# Reading a Binding Site: An Antibody Fv on Gluconokinase

The target is gluconokinase from the roundworm Parascaris univalens, an enzyme that phosphorylates gluconate; the chain shown may be one domain of it. The binder is an antibody Fv, with a heavy chain (VH) and a light chain (VL).

Target: ISCLCFNFAAAEMTVKCIFVMGVSGCGKTTIGKCLADKFVAHFEDADDYHSEANRAKMSRGIALNDEDRYPWLQEVANLGKYSNGRIVIACSALKKNYRQILSAPLDDNYIFVYLNVERTRQVMNNSEFMSRIKRKAS

Starting design, VH then VL: VH: EVQLVESGGGLVQPGGSLRLSCAASGFTVSNYTMSWVRQAPGKGLEWVATISDIGGPIYYLDSVKGRFTISRDSSKNTLYLQMNSLRAEDTAVYYCAPQKPFTFDYWGQGTLVTVSS VL: DIQMTQSPSSLSASVGDRVTITCKASQNISFFLAWYQQKPGKAPKTLIYLARKLHTGVPSRFSGSGSGTDFTLTISSLQPEDFATYFCLQFITNLLTFGQGTKVEIK

Co-folded model of the target and the binder:
């Protein structure tokens, strides 16, 4: 998959933190690593920061609720807050209040990149997929 | 390939001055947070100073504030540490390192500064 | 300033032993801690970052754990090349602080 399909405004090229989001299995990690390479940035996957309790629930197929997610979102927000360099974070922050938690410590030094994954898109090659990625400036 | 070459170390008397240089290749110094870390002979590591990427702040170890100045020259792709009013406790090998978030992946070979009368 | 205290200051162990080094922060640093290995005359190398993530190329016998104030570096089966000094480093503030180091010697 090539990041050459991404088009960002010049101001967006200078932000500290890029959140890559979408539903599970939409390619967040692949695209996030690609963006990190393009921006000469560090990459982290938010799923790595789940508690042992959350991991146990997910391993049993039990969906997480907001009470489970809020502590996790705070740890992920801390990645952006305490990074002293550019960082790309793959995260499934689909609700607006989740995004507010992630961005709160960053003022306006962030963007959200939403992966708009259509059903037919999962069978297409990655270059077509990347050309349809919707980005959001703060 | 990332390379970092520190230079400018040497023997100096207390109260003297030295300027350390760190010539970088394989990346652009002004696009990274850059740090100086020192190690006295036979002792542990001690962070000294950080200059953030473009437009960001500068931080110093308290014991060197007012005496040391970290800077960079984008045209030479070089990081500097101006050390004034040197003291015996500043004797150390000085390393420069680009700072990735949460880690120092690349370190130079170091340059030895010896402060003695 | 955040102080980082390592234990022990030094230890001797045999090849194959499990070695545990601890690092205690004077304040909550969440998981913003890295571990470094340094051999004599060389610059340090990253082993672990963000308390538990293995840096590229580091053997799996190294692991990190902990959060908050108490952190542990473990070498599950000590090898001859692991003879070195180990340092922890906190990254939660912009005023970085290292632990004092732990020297690992092979009996």
């Amino acid at each position: 998959i090539s990041c050459l399909c991404f088009n960002f405004a010049a101001a967006e090229m200078t932000v500290k933190c890029i959140f890559v989001m979408g539903v599970s299995g939409c390619g967040k990690t692949t695209i996030g690593k690609c963006l990190a390479d393009k921006f000469v940035a560090h990459f982290e996957d938010a799923d790595d920061y789940h508690s042992e309790a959350n991991r146990a629930k997910m391993s049993r197929g039990i969906a997480l609720n907001d009470e489970d997610r809020y502590p996790w979102l705070q740890e992920v927000a801390n990645l952006g807050k305490y990074s002293n360099g550019r960082i790309v974070i793959a995260c499934s922050a689909l609700k607006k209040n989740y995004r507010q938690i992630l961005s709160a410590p960053l003022d306006d030094n962030y963007i959200f990149v939403y992966l708009n994954v259509e059903r037919t898109r999962q069978v297409m090659n990655n270059s077509e997929f990347m050309s349809r990625i919707k980005r959001k400036a703060s | 390939e990332v390379q970092l070459v520190e230079s400018g170390g040497g023997l100096v008397q207390p109260g003297g001055s030295l300027r350390l240089s760190c010539a970088a290749s394989g990346f652009t110094v002004s696009n990274y947070t850059m740090s100086w870390v020192r190690q006295a002979p036979g002792k542990g590591l001690e962070w000294v100073a950080t200059i953030s990427d473009i437009g960001g702040p500068i931080y110093y170890l308290d014991s060197v504030k007012g005496r040391f100045t970290i800077s960079r020259d984008s045209s030479k792709n070089t990081l500097y540490l101006q050390m004034n009013s040197l003291r015996a406790e500043d004797t150390a090998v000085y390393y420069c390192a680009p700072q990735k978030p949460f880690t120092f992946d690349y370190w130079g070979q170091g340059t030895l500064v010896t402060v003695s009368s | 300033d955040i102080q980082m205290t390592q234990s022990p200051s030094s230890l001797s162990a045999s090849v194959g032993d499990r070695v545990t080094i601890t690092c205690k922060a004077s304040q909550n640093i969440s998981f913003f801690l890295a571990w470094y290995q340094q051999k004599p005359g060389k610059a340090p190398k990253t082993l672990i970052y963000l308390a538990r993530k293995l840096h590229t190329g580091v053997p799996s016998r190294f692991s990190g754990s902990g959060s908050g104030t108490d952190f542990t570096l473990t070498i599950s089966s000590l090898q001859p090349e692991d003879f070195a000094t180990y340092f922890c480093l906190q990254f939660i503030t912009n005023l970085l602080t290292f632990g004092q180091g732990t020297k690992v010697e092979i009996k």

Numbering runs sequentially along each chain shown. Nobody has measured binding here: every structure and every outcome below is computed by a structure prediction model.

## The site

The modelled site mixes greasy and polar ground. Target Y49, L79 and Y82 lie on helices, with I87 on a strand and V40 in a loop nearby. Acidic E44, D48 and E75 sit among them, and a loop from S83 to R86 offers polar groups, N84 above all.

In the starting design, VH F102 packs against H42, L79, S83 and I87, while VL F31, F32 and L50 cover the helices. VL K53 forms salt bridges with E44 and D48. Each design below is compared with the best so far, the parent.

## VL S30N/F32A/L50I

Q: Three VL positions change together. In the parent, S30 in CDR-L1 hydrogen-bonds to target E75, F32 in the same loop packs on N78, L79 and Y82, and L50 in CDR-L2 packs on Y49 and L79. Is the S30N/F32A/L50I variant a poorer binder of the target than the parent?

A: Yes, a far poorer binder is predicted. The model finds no dependable placement for the new residues, so there are no new contacts to read. Losing the large F32 ring may well matter, but the trio can't be separated. The parent stays.

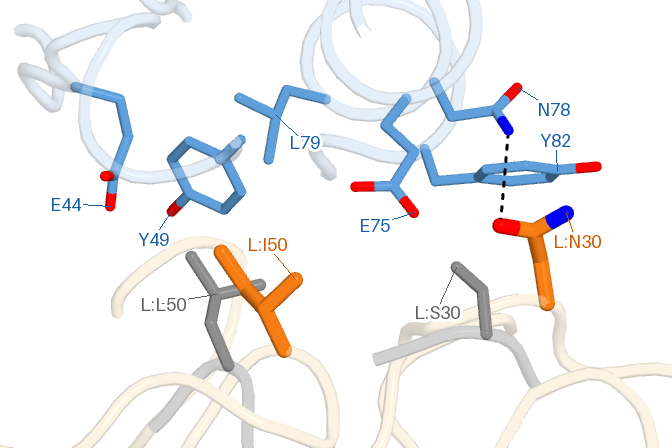
VL S30N and L50I near target E44, Y49, E75, N78, L79 and Y82, with the old side chains gray, the new ones orange and the target's residues blue. In every panel, a dashed line is a polar contact in that particular model; the text goes by what most predictions agree on, which may be fewer bonds.

## VL N94K

Q: N94 in CDR-L3 comes only marginally close to target N84. Might the N94K variant be expected to bind the target more poorly?

A: No; predicted binding is about the same. K94 hydrogen-bonds to N84, but VH Q99 loses its own hydrogen bond to that residue. One polar contact probably stands in for another. The parent is unchanged.

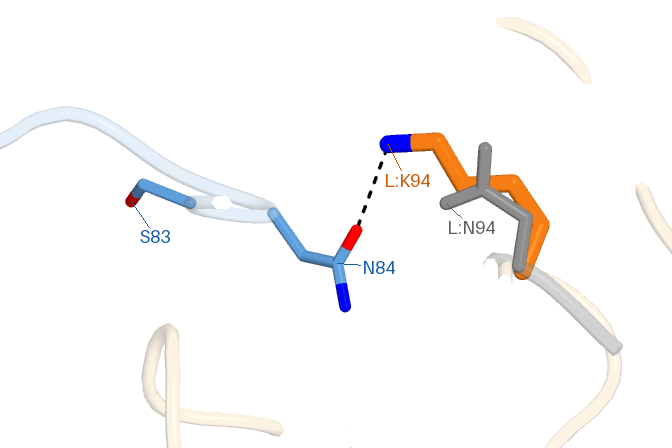
VL N94K beside target S83 and N84.

## VL I92W

Q: I92, also in CDR-L3, packs on target Y82. What is the expected binding outcome of I92W relative to the parent?

A: Likely much impaired. With only one substitution, the predicted loss belongs to it. No trustworthy position emerges for W92; the likely reason is size, since tryptophan is far bulkier than isoleucine. The parent keeps I92.

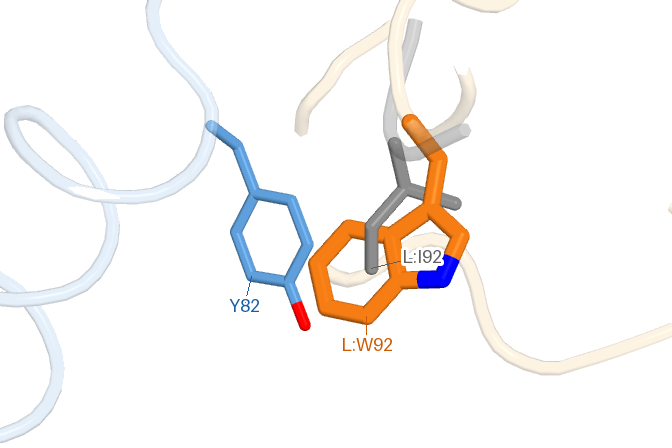
VL I92W and target Y82.

## VH K100R/VL F31Y/VL L50M

Q: VH K100 in CDR-H3 only grazes target N84. VL F31 packs on Y49, E75 and L79, and VL L50 on Y49 and L79. Quick question: does this trio make the binder bind the target better?

A: No, it is predicted to bind worse. All three swaps are conservative: R100 keeps the positive charge, Y31 keeps the ring and M50 stays nonpolar. The new residues can't be placed reliably, so the contacts don't explain the loss or say which substitution causes it. The parent stands.

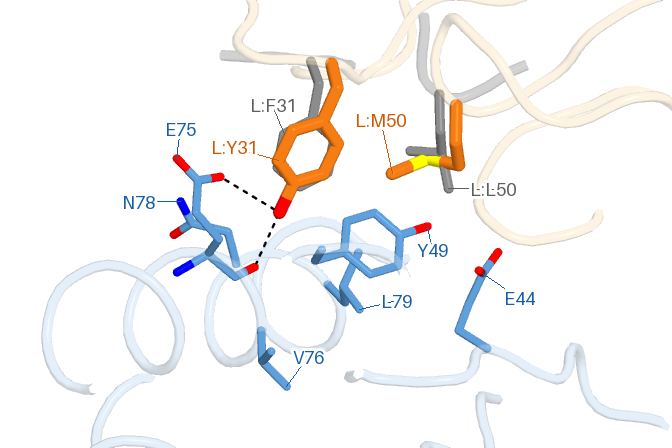
VL F31Y and L50M near target E44, Y49, E75, V76, N78 and L79.

## VL F31I/F32W

Q: Now the neighboring CDR-L1 aromatics change together. F31 packs on target Y49, E75 and L79; F32 packs on N78, L79 and Y82. Would F31I/F32W help or hurt the interaction with the target?

A: Hurt, and by a large margin in the prediction. One position loses its aromatic ring and the other gains a bigger one, so a mismatch in size or shape is plausible. Neither new side chain has a settled position, and the pair leaves the blame unassigned. Both phenylalanines remain in the parent.

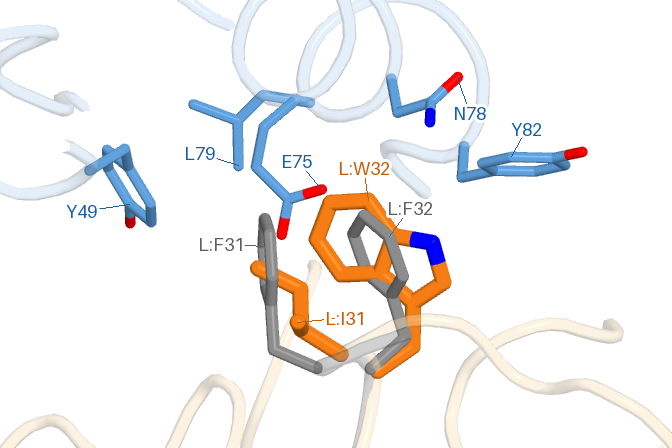
VL F31I and F32W near target Y49, E75, N78, L79 and Y82.

## VH Y32K/VH P101S/VL N94A

Q: VH Y32 in CDR-H1 packs on target V40. VH P101 in CDR-H3 packs on H42, S83 and G85. VL N94 has only a slight contact with N84. Is this trio bad news for binding?

A: Yes, predicted binding suffers badly. The model offers no firm contacts for the replacements. Putting a charged lysine where tyrosine meets nonpolar V40 is a likely cost, though P101S or N94A could contribute. The parent carries none of them forward.

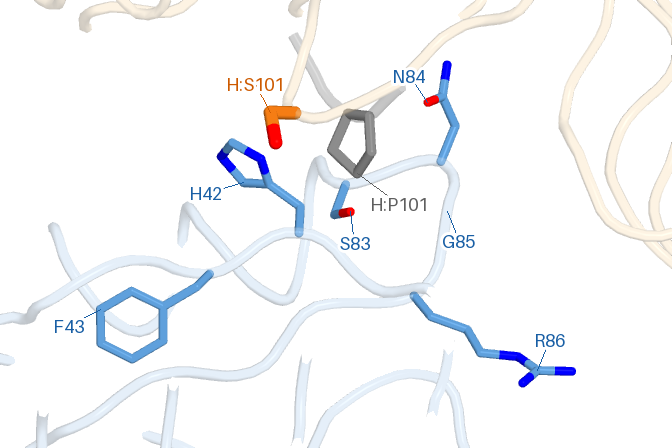
VH P101S, with the variant laid onto the earlier design's pose, near target H42, F43, S83, N84, G85 and R86.

## VH T33N/VL F91L/VL N94K

Q: VH T33 in CDR-H1 hydrogen-bonds to the backbone of target N84. VL F91 in CDR-L3 has a faint contact with Y82, and VL N94 a faint one with N84. Is the T33N/F91L/N94K variant a poorer binder of the target than the parent?

A: No, it is predicted to be a better binder. N33 keeps the hydrogen bond to the N84 backbone, L91 lies near Y82 and N84, and K94 hydrogen-bonds to N84. The backbone of VH P101 also gains a hydrogen bond to N84, while VH Q99 loses one. A richer polar network around N84 may explain the gain. N94K alone was neutral, so the benefit seems to need its partners. All three substitutions enter the new parent.

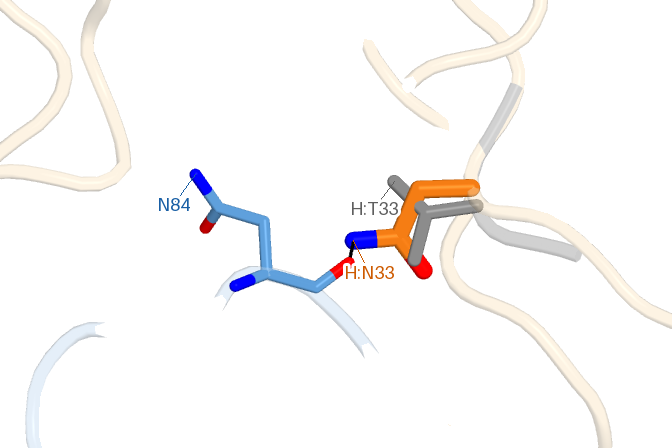
VH T33N and target N84.

## VH F102H/VL I92L

Q: VH F102 in CDR-H3 packs on target H42, L79, S83 and I87, and VL I92 packs on Y82. Might the F102H/I92L variant be expected to bind the target more poorly?

A: Yes, much poorer binding is expected. Histidine is smaller and more polar than phenylalanine, which probably suits the surface around L79 and I87 less well. Still, I92L changes at the same time, and the model gives no reliable contacts for either. The parent holds.

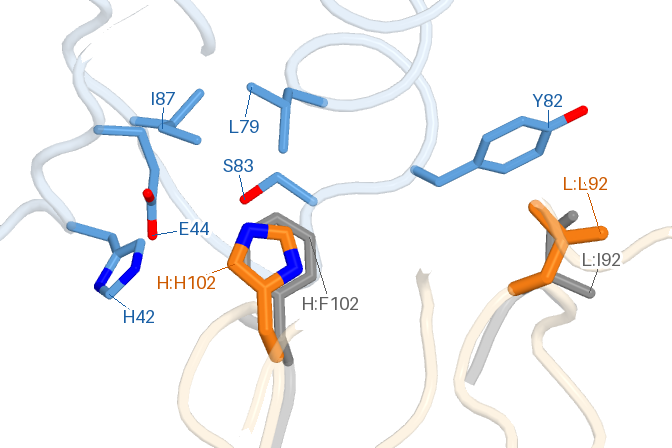
VH F102H and VL I92L near target H42, E44, L79, Y82, S83 and I87.

## VL S30H

Q: S30 in CDR-L1 hydrogen-bonds to target E75. What is the expected binding outcome of S30H relative to the parent?

A: Likely improved. H30 gives up the hydrogen bond to E75 and packs on Y82 instead, and the VH P101 backbone loses its hydrogen bond to N84. Contact between two aromatic rings may outweigh those polar losses. S30H stands alone here, so the predicted gain is its own, and it joins the parent.

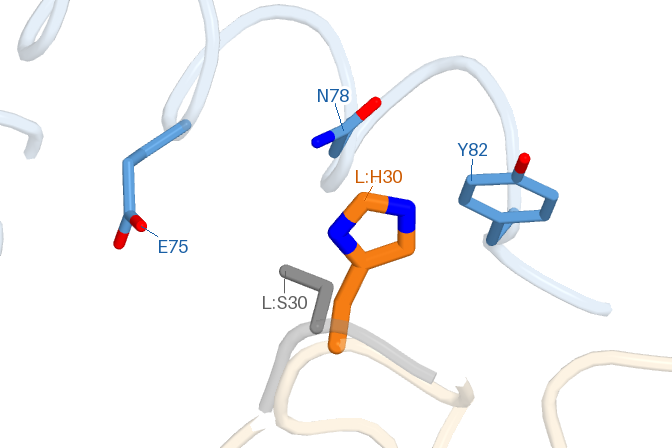
VL S30H near target E75, N78 and Y82.

## VH F102W/VL F31W

Q: Two phenylalanines become tryptophans. VH F102 packs on target H42, L79, S83 and I87; VL F31 packs on Y49, E75 and L79. Quick question: does F102W/F31W make the binder bind the target better?

A: No, it is predicted to bind far worse. Both substitutions keep aromaticity but add bulk, so crowding is a fair suspicion. The modelled positions are too uncertain to confirm it, or to separate the two. The parent keeps both phenylalanines.

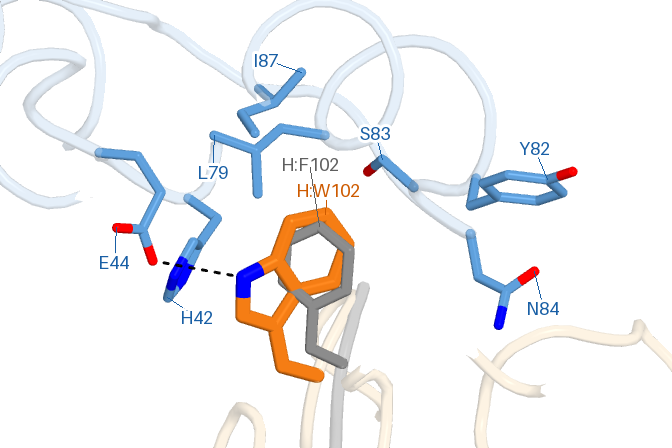
VH F102W near target H42, E44, L79, Y82, S83, N84 and I87.

## VH N31V/VL F31Y

Q: VH N31 in CDR-H1 has no lasting contact with the target. VL F31 packs on target Y49, E75 and L79. Would N31V/F31Y help or hurt the interaction with the target?

A: Help, according to the prediction. V31 now packs on V40, while Y31 keeps its parent's packing and adds a hydrogen bond to the backbone of E75. A nonpolar match and an extra polar contact plausibly explain the gain, but their shares are unknown. F31Y also appeared in a losing trio, so its partners or the background matter. Both substitutions enter the parent.

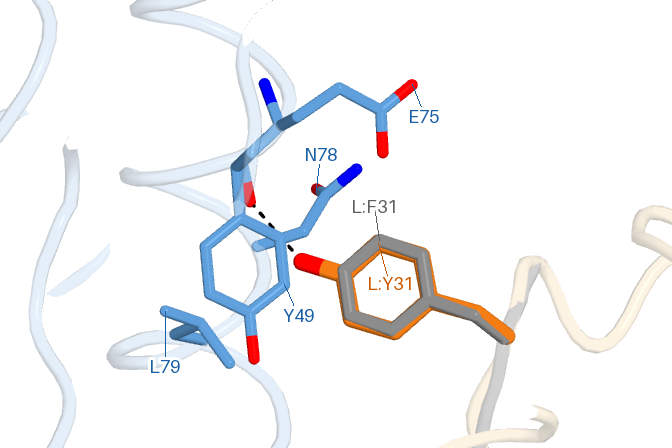
VL F31Y near target Y49, E75, N78 and L79.

## VH P101L/VL F32Y

Q: VH P101 packs on target H42, S83 and G85, and VL F32 on N78, L79 and Y82. Is P101L/F32Y bad news for binding?

A: Yes, predicted binding suffers heavily. Leucine differs in shape from proline, and tyrosine adds a polar hydroxyl to a ring that packs partly on nonpolar L79; either may be poorly tolerated. No clear placement emerges to decide between them. The parent is unchanged.

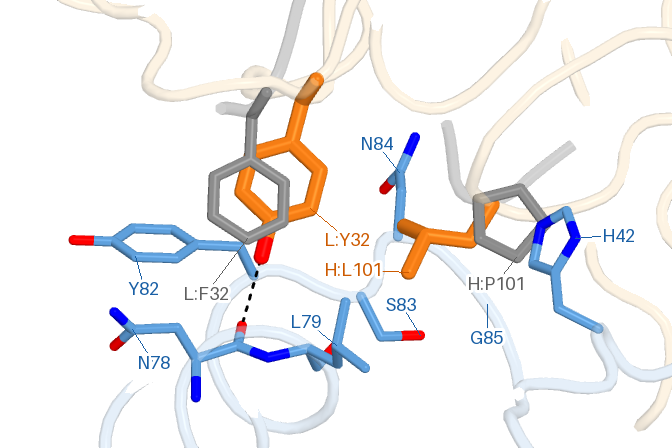
VH P101L and VL F32Y near target H42, N78, L79, Y82, S83, N84 and G85.

## VH F102H/VL Y49R/VL L50R

Q: VH F102 packs on target H42, L79, S83 and I87. VL Y49, a framework residue, packs on H42, and VL L50 now packs on E44 and L79. Is the F102H/Y49R/L50R variant a poorer binder of the target than the parent?

A: Yes, a far poorer binder is predicted. Acidic E44 might attract an arginine, but two charged side chains replace packing residues and probably cost more than they return. None of the three has a reliable new position, and none can be blamed alone. The parent remains.

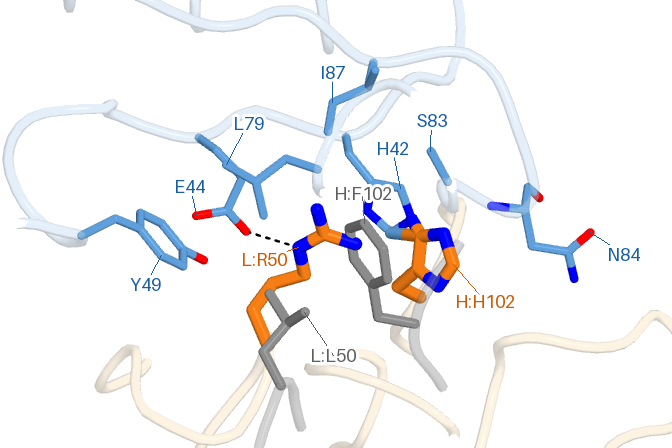
VH F102H and VL L50R near target H42, E44, Y49, L79, S83, N84 and I87.

## VH G56D/VL Y49F/VL T93S

Q: VH G56 in CDR-H2 has no steady contact with the target. VL Y49 packs on target H42, and VL T93 in CDR-L3 is only loosely near N84. Might the G56D/Y49F/T93S variant be expected to bind the target more poorly?

A: No; predicted binding is about the same. D56 still finds no steady partner, F49 keeps the packing on H42, and S93 loses a contact that was slight anyway. With the main packing intact, little probably changes. The parent stays as it is.

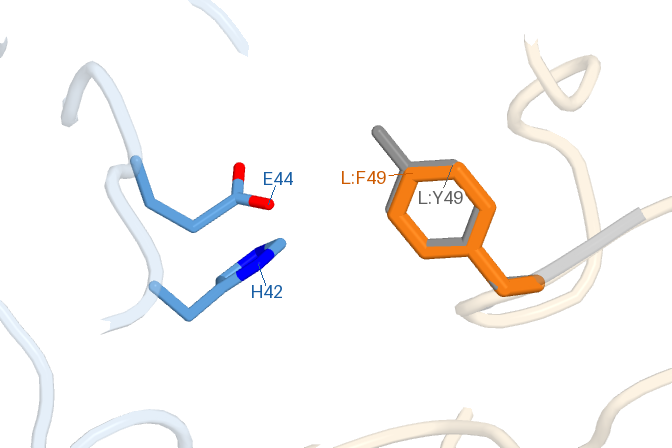
VL Y49F near target H42 and E44.

## The best design

The overall best is the parent reached with VH N31V/VL F31Y. It carries VH N31V/T33N and VL S30H/F31Y/F91L/N94K, and is predicted to bind far better than the starting design.

Final design, VH then VL: VH: EVQLVESGGGLVQPGGSLRLSCAASGFTVSVYNMSWVRQAPGKGLEWVATISDIGGPIYYLDSVKGRFTISRDSSKNTLYLQMNSLRAEDTAVYYCAPQKPFTFDYWGQGTLVTVSS VL: DIQMTQSPSSLSASVGDRVTITCKASQNIHYFLAWYQQKPGKAPKTLIYLARKLHTGVPSRFSGSGSGTDFTLTISSLQPEDFATYFCLQLITKLLTFGQGTKVEIK

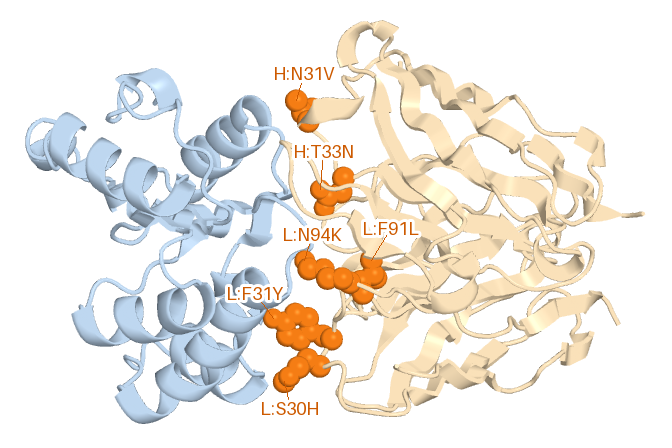
The whole final complex, target pale blue and binder pale orange, with the side chains that differ from the start as orange spheres.

## What this target wants from a binder

The predictions favor a well-fitted nonpolar and aromatic core. VH F102 spans target H42, L79, S83 and I87, VL F32 covers N78, L79 and Y82, and VL L50 reaches E44 and L79. Every design that changes one of these is predicted to lose, though always in company, so the evidence is strong for the group and weaker for each residue. VL I92 is clearer: tryptophan alone is costly there.

At VL 31, an aromatic ring of moderate size looks best. Tyrosine succeeds in one setting and fails in another, while isoleucine and tryptophan appear only in losing pairs. VL 30 favors histidine over serine. In CDR-H1, a nonpolar residue at VH 31 suits V40, with VH Y32 beside it. VH P101 is best kept, since serine and leucine both appear in losing designs.

Around N84, the predictions favor polar contacts: the side chain of VH N33 and the backbone of VL L91 both hydrogen-bond to it in the final model. K94 and H30 are not among that model's steady contacts, so their roles there are less certain. Charge pays where it meets its opposite: VL K53 pairs with E44 and D48, and VH D53 with R86, though neither position is tested here.

What to avoid, then, is extra bulk at VL I92, and probably charge or lost packing in the greasy core. Changes at the edge, such as those at VH G56 and VL T93, seem to matter little.